Scientist: The target is acyl carrier protein from Eubacteriales: MSIKNEILTLIKSKTKLSSSVTETTHLYKDLHFDSLSYVSLLMAVENHFNVTIGLPEMGRCLVVGQMIELVEEKIRRE

The starting antibody Fv, with heavy (HC) and light (LC) chains each numbered sequentially, is: VH: QVQLQQSDAELVKPGASVKISCKASGYVSTRLPVHWAKQKPEQGLEWIGYIRPNNDETKYNEKFKGKATLTADKSSSTAYMQLNSLTSEDSAVYFCKRNSLGHWGQGTTLTVSS VL: DIQMTQSPASLSVSVGETVTITCRASENINGYLAWYQQKQGKSPQLLVYAGDLLADGVPSRFSGSGSGTQYSLKINSLQSEDFGSYYCQHFKNNPWTFGGGTRLEIK

Modelled complex:
Amino acid sequence: MSIKNEILTLIKSKTKLSSSVTETTHLYKDLHFDSLSYVSLLMAVENHFNVTIGLPEMGRCLVVGQMIELVEEKIRRE
Amino acid sequence: QVQLQQSDAELVKPGASVKISCKASGYVSTRLPVHWAKQKPEQGLEWIGYIRPNNDETKYNEKFKGKATLTADKSSSTAYMQLNSLTSEDSAVYFCKRNSLGHWGQGTTLTVSS
Amino acid sequence: DIQMTQSPASLSVSVGETVTITCRASENINGYLAWYQQKQGKSPQLLVYAGDLLADGVPSRFSGSGSGTQYSLKINSLQSEDFGSYYCQHFKNNPWTFGGGTRLEIK
């Protein structure tokens, strides 16, 4: 619940697009992220939740719902 | 379905200290911070600070440094806020909250009698 | 510190009216803004986050808008259960400052 809302806030802070960000939104295709803004977002997520997103995982967070699932998984694994 | 249960209301004398608790029912990650806020009657809310239980990372609003001390006990899923050197200005309702946008506790009323 | 200027401080309105409450931040908060409703004697409840995203379970008559330094909460077709206090809060950086609040009273 709160994790999703906070991830959506972080994503919106990195884009100027409208409020229609959903779990099916693609960061590059729909929100026009580039590699710099994507890495910036991942660093913000890592810092906010005190989690680590490794290189193998970076390619699997391109859809908002995938990012939410990954962060929720890492939070639960502690 | 995680609920935050705060300790009971306190009535204390000036100069005393008090320790308010905030216990989570159910599972909560120790990686998520617990925030604290103060609300005086007919006045706004003030953010006090947070603690992240897994590593004891704390951040304080400068206004509350020296007044408030935040601690956490991971094994009991309980966060604590100690308030020192109490004056009538400390009479307020104090809330805990999980995360930036998370659930709030029910509040703890502190009355410091003059 | 980022100051949040919330207006109006109080409002007395009739059921069915539309209300707008505003918050101005002293610097860009980049959408790190939430709106809370607080009923008398209760904890605050999240209404809107990220400036304009509606929290789960919140009636659609509530909406948020704004960006940068200017944010608004709108309540369409006010209901009697909407009375109480409303607060904005930024959570961009320390300290996470609240607006001064708006007391909404039903005529």
């Amino acid at each position: 619940m709160s994790i999703k809302n906070e991830i959506l806030t972080l994503i919106k802070s990195k884009t100027k697009l409208s409020s229609s960000v959903t779990e099916t939104t693609h960061l590059y295709k729909d929100l026009h992220f580039d590699s710099l803004s994507y890495v910036s977002l991942l660093m913000a997520v890592e810092n906010h939740f005190n989690v680590t997103i490794g290189l193998p995982e970076m390619g699997r967070c391109l859809v908002v719902g995938q990012m939410i699932e990954l962060v929720e998984e890492k939070i639960r694994r502690e | 379905q995680v609920q935050l249960q705060q300790s009971d209301a306190e009535l204390v004398k000036p100069g005393a200290s008090v320790k308010i608790s905030c216990k989570a029912s159910g599972y909560v990650s120790t990686r998520l911070p617990v925030h604290w806020a103060k609300q005086k009657p007919e006045q706004g809310l003030e953010w006090i600070g947070y603690i992240r239980p897994n590593n004891d990372e704390t951040k304080y609003n400068e206004k509350f440094k020296g007044k408030a001390t935040l601690t956490a006990d991971k094994s009991s899923s309980t966060a604590y806020m100690q308030l020192n050197s109490l004056t009538s200005e400390d009479s307020a309702v104090y809330f805990c909250k999980r995360n930036s946008l998370g659930h709030w506790g029910q509040g703890t009323t502190l009355t410091v009698s003059s | 510190d980022i100051q949040m200027t919330q207006s109006p401080a109080s409002l007395s309105v009739s059921v069915g009216e539309t209300v707008t409450i505003t918050c101005r931040a002293s610097e860009n908060i980049n959408g790190y803004l939430a709106w809370y409703q607080q009923k008398q004697g209760k904890s605050p409840q999240l209404l809107v986050y990220a400036g304009d995203l509606l929290a789960d379970g919140v009636p659609s008559r509530f909406s948020g808008s704004g960006s940068g330094t200017q944010y608004s909460l709108k309540i369409n077709s006010l209901q009697s259960e909407d009375f109480g206090s409303y607060y904005c809060q930024h959570f961009k950086n320390n300290p996470w400052t609240f607006g001064g609040g708006t007391r909404l009273e039903i005529k």

All structures and binding effects here come from computed models of the complex, not from measurements.

What happens with LC Y49V?

Colleague: This framework tyrosine hydrogen-bonds to target N5 and rests against N5 and L8. Valine is predicted to impair binding severely. The mutant cannot be placed reliably on the target, so its contacts are unknown, but valine may be too short to do the tyrosine's job.

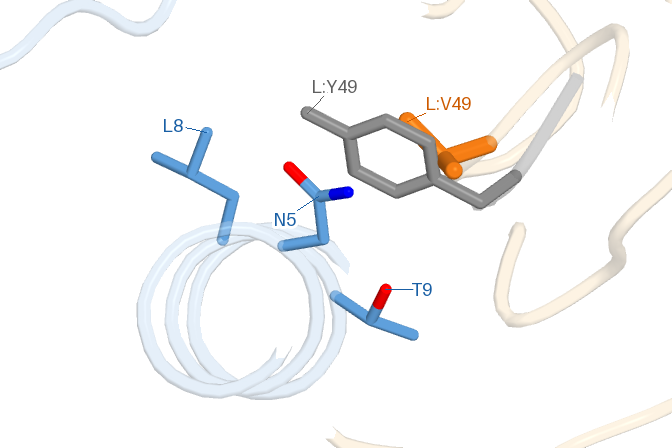
LC Y49V is overlaid on the parent's pose near target N5, L8 and T9, with the old side chain gray, the new one orange and target residues blue. In every panel, a dashed line is a polar contact in that particular model; the description keeps to bonds found in a majority of the models.

Scientist: What about HC S100A?

Colleague: This CDR-H3 serine hydrogen-bonds to target E6 through its backbone. Computed binding goes up, and alanine enters the parent sequence. It keeps the backbone bond and also sits against E6, although neighboring HC N99 loses its hold on that glutamate. The serine hydroxyl appears dispensable.

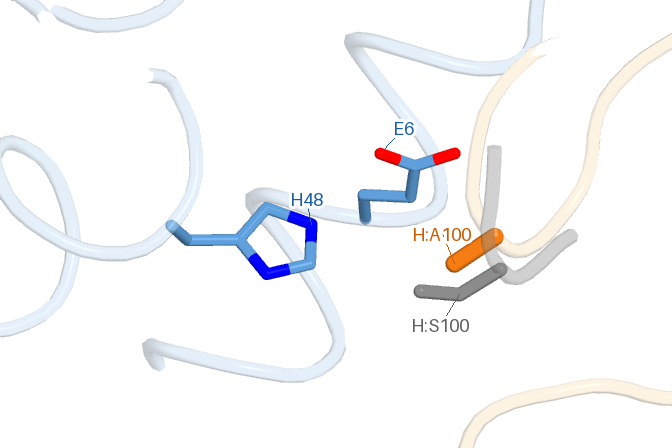
HC S100A is shown with target E6 and H48.

Scientist: How do HC S29Y and HC N99S fare together?

Colleague: HC S29 touches target I75 and hydrogen-bonds to its backbone, while HC N99 bonds to target S2. The pair is predicted to improve binding, and both are kept. The tyrosine gives up the backbone bond but lies against target I75 and R76, and HC Y27 also meets R76. The new serine bonds to both S2 and E6. Broader packing or the restored link to E6 could explain the gain.

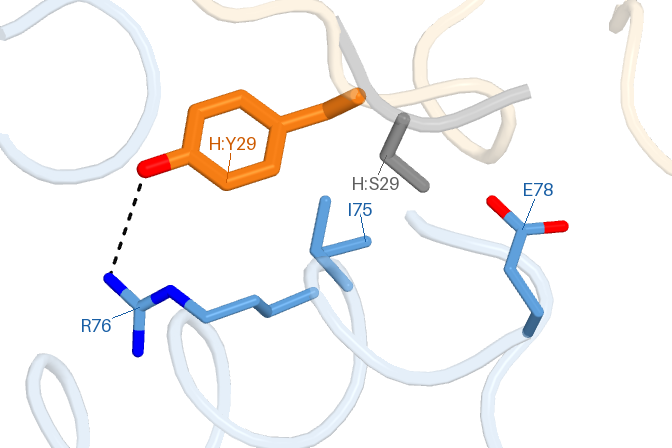
HC S29Y is shown with target I75, R76 and E78.

Scientist: And LC G31N with LC Y32L?

Colleague: In CDR-L1, G31 only grazes target T9, while Y32 covers target T9, L10 and S13 and hydrogen-bonds to S13. The predicted effect is positive, so both join the parent sequence. Asparagine contacts target K12 and bonds to its backbone, and leucine still covers T9 and S13. The bonds to S13 from LC positions 30 and 32 disappear, as does the contact of HC Y27 with target R76. The new grip on K12 may outweigh these losses, though neither replacement can be credited alone.

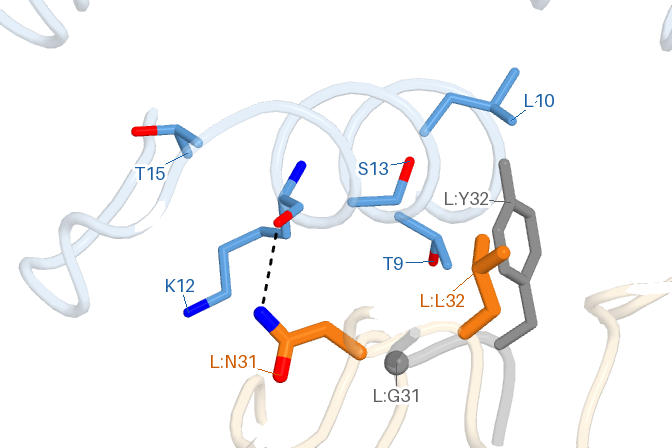
LC G31N and Y32L appear with target T9, L10, K12, S13 and T15.

Scientist: What does LC N30S do?

Colleague: The asparagine now simply leans on target S13. Computed binding is essentially unchanged, and the parent sequence keeps asparagine. Serine makes the same contact, suggesting that either small polar residue serves here.

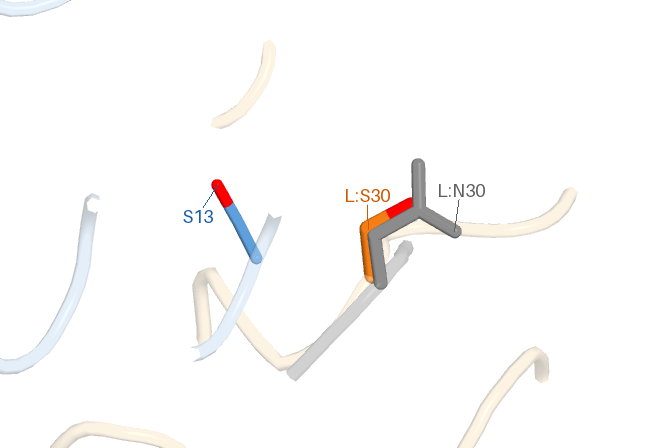
LC N30S is shown beside target S13.

Scientist: How about LC Y49L?

Colleague: The tyrosine still packs against target N5 and L8 and hydrogen-bonds to N5. Computed binding goes down sharply, so tyrosine stays. Leucine touches both residues but cannot make the bond. Taken with valine, this suggests that hydrophobic contact is not enough: the hydroxyl, the aromatic ring or both seem to matter.

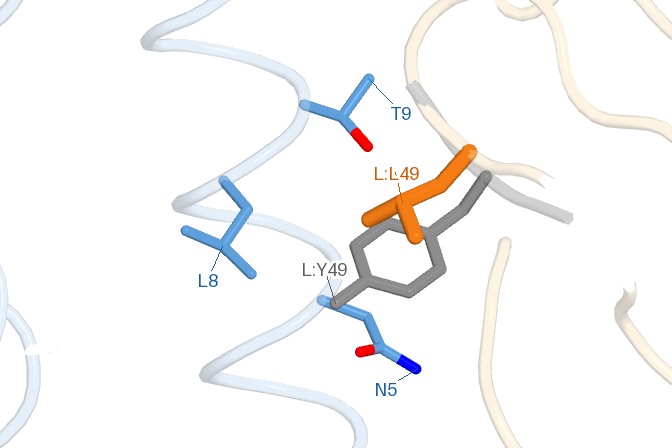
LC Y49L is shown with target N5, L8 and T9.

Scientist: What follows from LC P95I?

Colleague: This CDR-L3 proline has no consistent contact with the target. The replacement is predicted to boost binding and is carried forward. Isoleucine makes no lasting contact either, but its neighbors gain some: LC F91 meets target H48, LC N93 hydrogen-bonds to target N47, and LC N94 bonds to the H48 backbone. Proline restricts backbone shape, so replacing it may let the loop settle against the target.

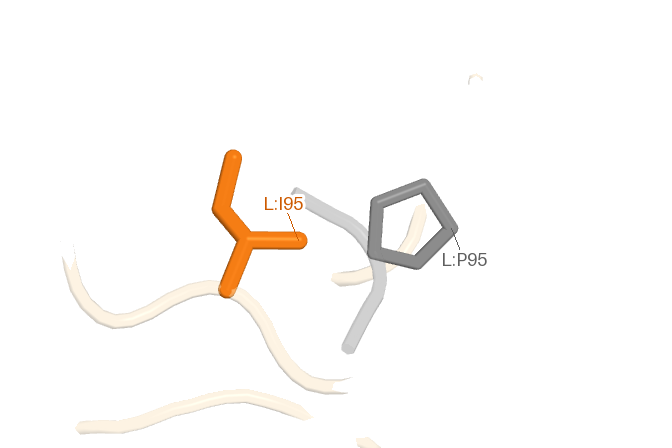
LC P95I is shown with the old binder overlaid on the new pose and no target residue near enough to draw.

Scientist: What if HC S99L is combined with LC L32Y?

Colleague: HC S99 hydrogen-bonds to target E6, and LC L32 lies against target T9 and S13. The predicted effect is negative, and neither is kept. The new leucine touches E6 without bonding, while tyrosine recovers target L10 and the S13 bond. Some heavy-chain hydrogen bonds appear elsewhere, but packing contacts with target I3, H48 and I75 are lost. Giving a carboxylate a nonpolar neighbor in place of a donor may be costly, though the tyrosine could also contribute.

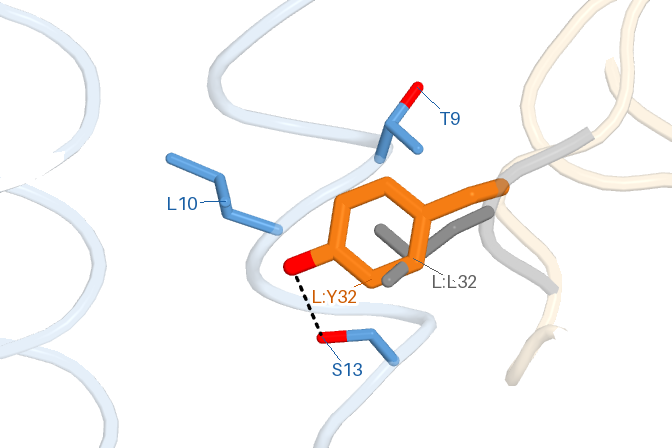
LC L32Y is shown with target T9, L10 and S13.

Scientist: And HC S99K with LC F91E?

Colleague: The serine bonds to target E6, and the phenylalanine rests against target T9 and H48. This mutant is predicted to diminish binding, so the parent sequence stands. Lysine forms a salt bridge with E6 and touches H48, but the new glutamate puts its own negative charge near E6. HC A100 also loses its backbone bond to E6 and engages target M1 and I3 instead. Repulsion and lost aromatic packing may outweigh the salt bridge, but lysine's separate effect is unknown.

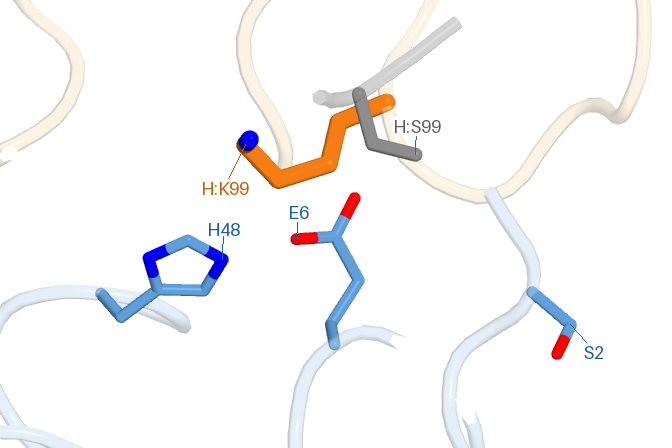
HC S99K is shown with target S2, E6 and H48.

Scientist: What does HC A100V change?

Colleague: Alanine holds target E6 through a backbone hydrogen bond. Computed binding stays about level, and alanine remains. Valine preserves the bond and adds contact with E6. The backbone seems to do the main work, with room for either small nonpolar side chain.

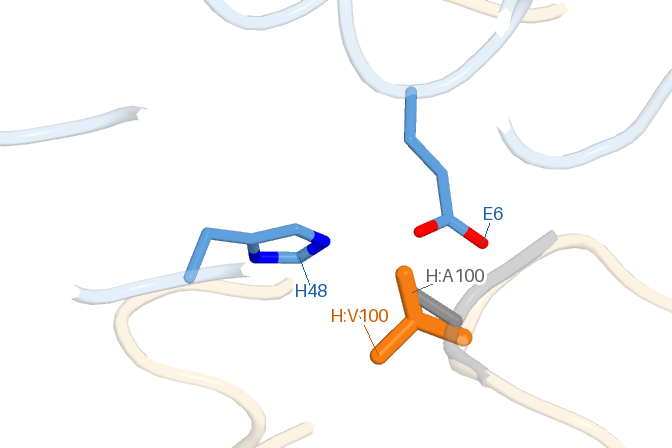
HC A100V is shown with target E6 and H48.

Scientist: How does the mutant with HC L32I and LC A50G behave?

Colleague: HC L32 nestles against target I3, F49 and I75, and LC A50 touches target T9 and K12. The predicted effect is roughly neutral, so neither is adopted. Isoleucine retains only I75, while glycine trades alanine's packing for a backbone hydrogen bond to T9. The gain and losses may offset each other, or each may be minor.

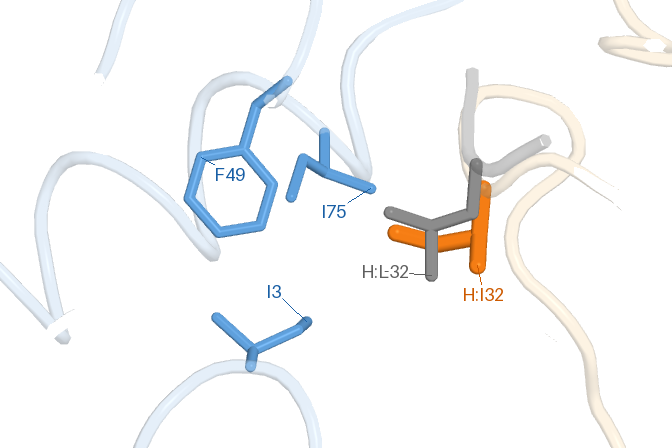
HC L32I is shown with target I3, F49 and I75.

Scientist: What about HC R52Y together with LC Y49S?

Colleague: HC R52 lies against target N50, and LC Y49 engages target N5 and L8. The pair is predicted to impair binding greatly and is dropped. The new tyrosine still meets N50, and HC E57 gains a bond to it, but serine merely brushes target T9. LC N31 lets go of target K12, and LC N93 loses its bond to target N47. The earlier single replacements make losing LC Y49 the likelier cause, without clearing HC R52Y.

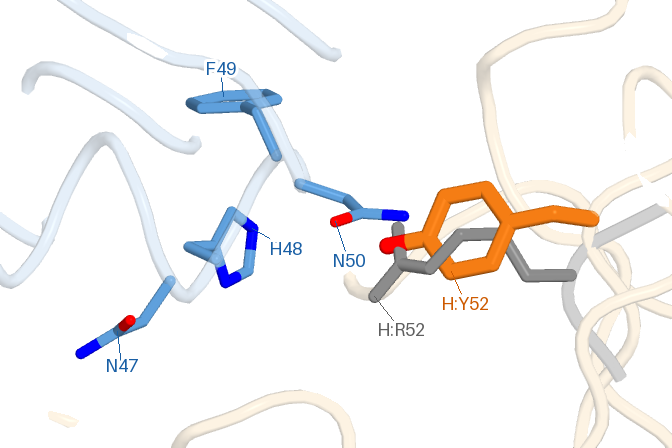
HC R52Y is shown with target N47, H48, F49 and N50.

Scientist: And HC N54A?

Colleague: This CDR-H2 asparagine hardly reaches target N50. Predicted binding is about the same, leaving the parent sequence as it is. Alanine has no persistent target contact, so there was probably little to lose.

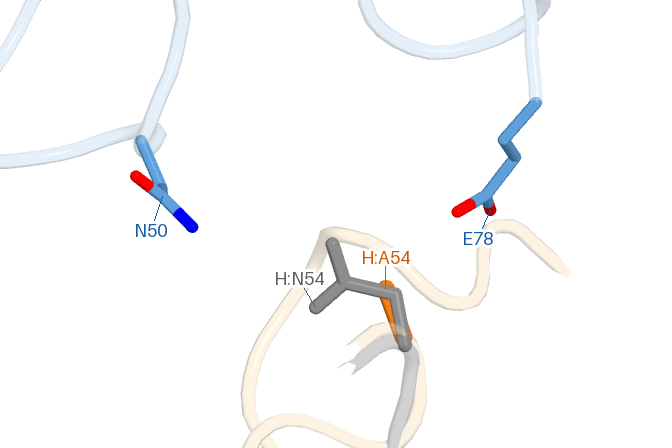
HC N54A is shown with target N50 and E78.

Scientist: What happens with LC F91S?

Colleague: The phenylalanine packs against target T9 and H48. Computed binding goes down, and phenylalanine is retained. Serine holds neither residue. HC L32 also loses target I3 and I75, and LC L32 loses T9, although new heavy-chain hydrogen bonds reach target S2 and N50. The ring may therefore help seat both chains as well as supplying its own contacts.

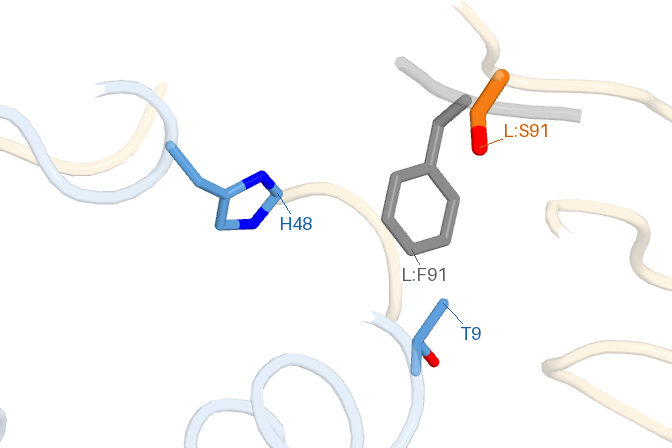
LC F91S is shown with target T9 and H48.

Scientist: How about HC L101T with LC Y49S?

Colleague: HC L101 lies against target N5 and E6, with a backbone bond to E6. LC Y49 bonds to that same N5 and covers it and L8. The predicted effect is strongly negative, and neither is kept. Threonine only skims target M1, and serine also ends up against M1. HC A100 gains target I3, but HC S99 loses its E6 bond and LC N31 loses target K12. Removing both partners of N5 probably unseats the antibody from this helix, though the threonine's share cannot be separated.

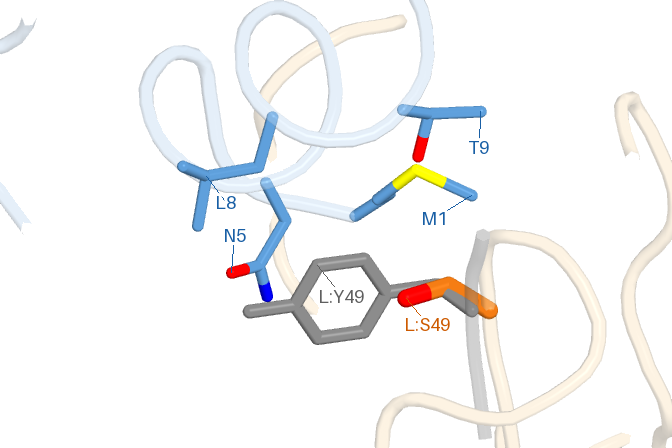
LC Y49S is shown with target M1, N5, L8 and T9.

Scientist: Which design comes out best overall?

Colleague: It carries HC S29Y, N99S and S100A with LC G31N, Y32L and P95I. Its interface is modelled with confidence, and its predicted binding is far better than the starting antibody's. Its sequence is: VH: QVQLQQSDAELVKPGASVKISCKASGYVYTRLPVHWAKQKPEQGLEWIGYIRPNNDETKYNEKFKGKATLTADKSSSTAYMQLNSLTSEDSAVYFCKRSALGHWGQGTTLTVSS VL: DIQMTQSPASLSVSVGETVTITCRASENINNLLAWYQQKQGKSPQLLVYAGDLLADGVPSRFSGSGSGTQYSLKINSLQSEDFGSYYCQHFKNNIWTFGGGTRLEIK

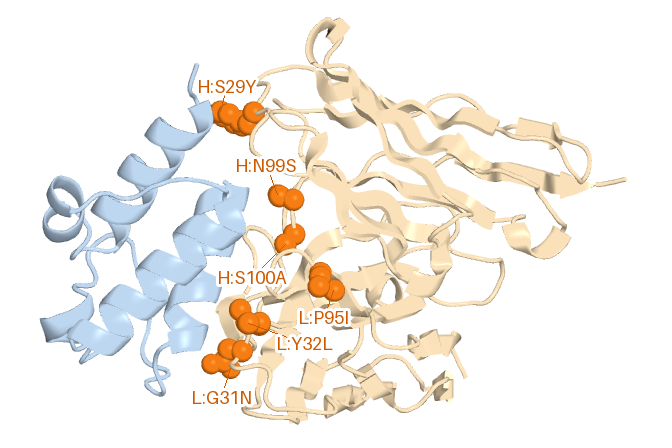
The whole final complex is shown with the target pale blue, the binder pale orange and side chains that differ from the start as orange spheres.

Scientist: So what does this target want from a binder?

Colleague: The predictions favor a close fit along the target helix running through N5 to S13. The clearest preference is for tyrosine at LC 49, combining packing with a hydrogen bond to N5. Target E6 is well served by donors: serine at HC 99 and the backbones of HC 100 and L101, with alanine or valine at 100. Further along, LC N31 and a salt bridge from LC D52 hold target K12, while LC L32 covers T9 and S13.

Beside that helix, the favored design places aromatic LC F91 against target T9 and H48, and isoleucine at LC 95 appears to help LC N93 and N94 bond to target N47 and H48. HC L32 supplies hydrophobic contact with target I3, F49 and I75, while HC Y29 covers I75 and R76.

The predictions argue against aliphatic or small residues at LC 49 and against shrinking LC F91 to serine. Less certainly, since the evidence comes from paired replacements, they disfavor an acid near target E6 and bulky residues at HC 99. LC 30 and HC 54 appear to tolerate smaller side chains.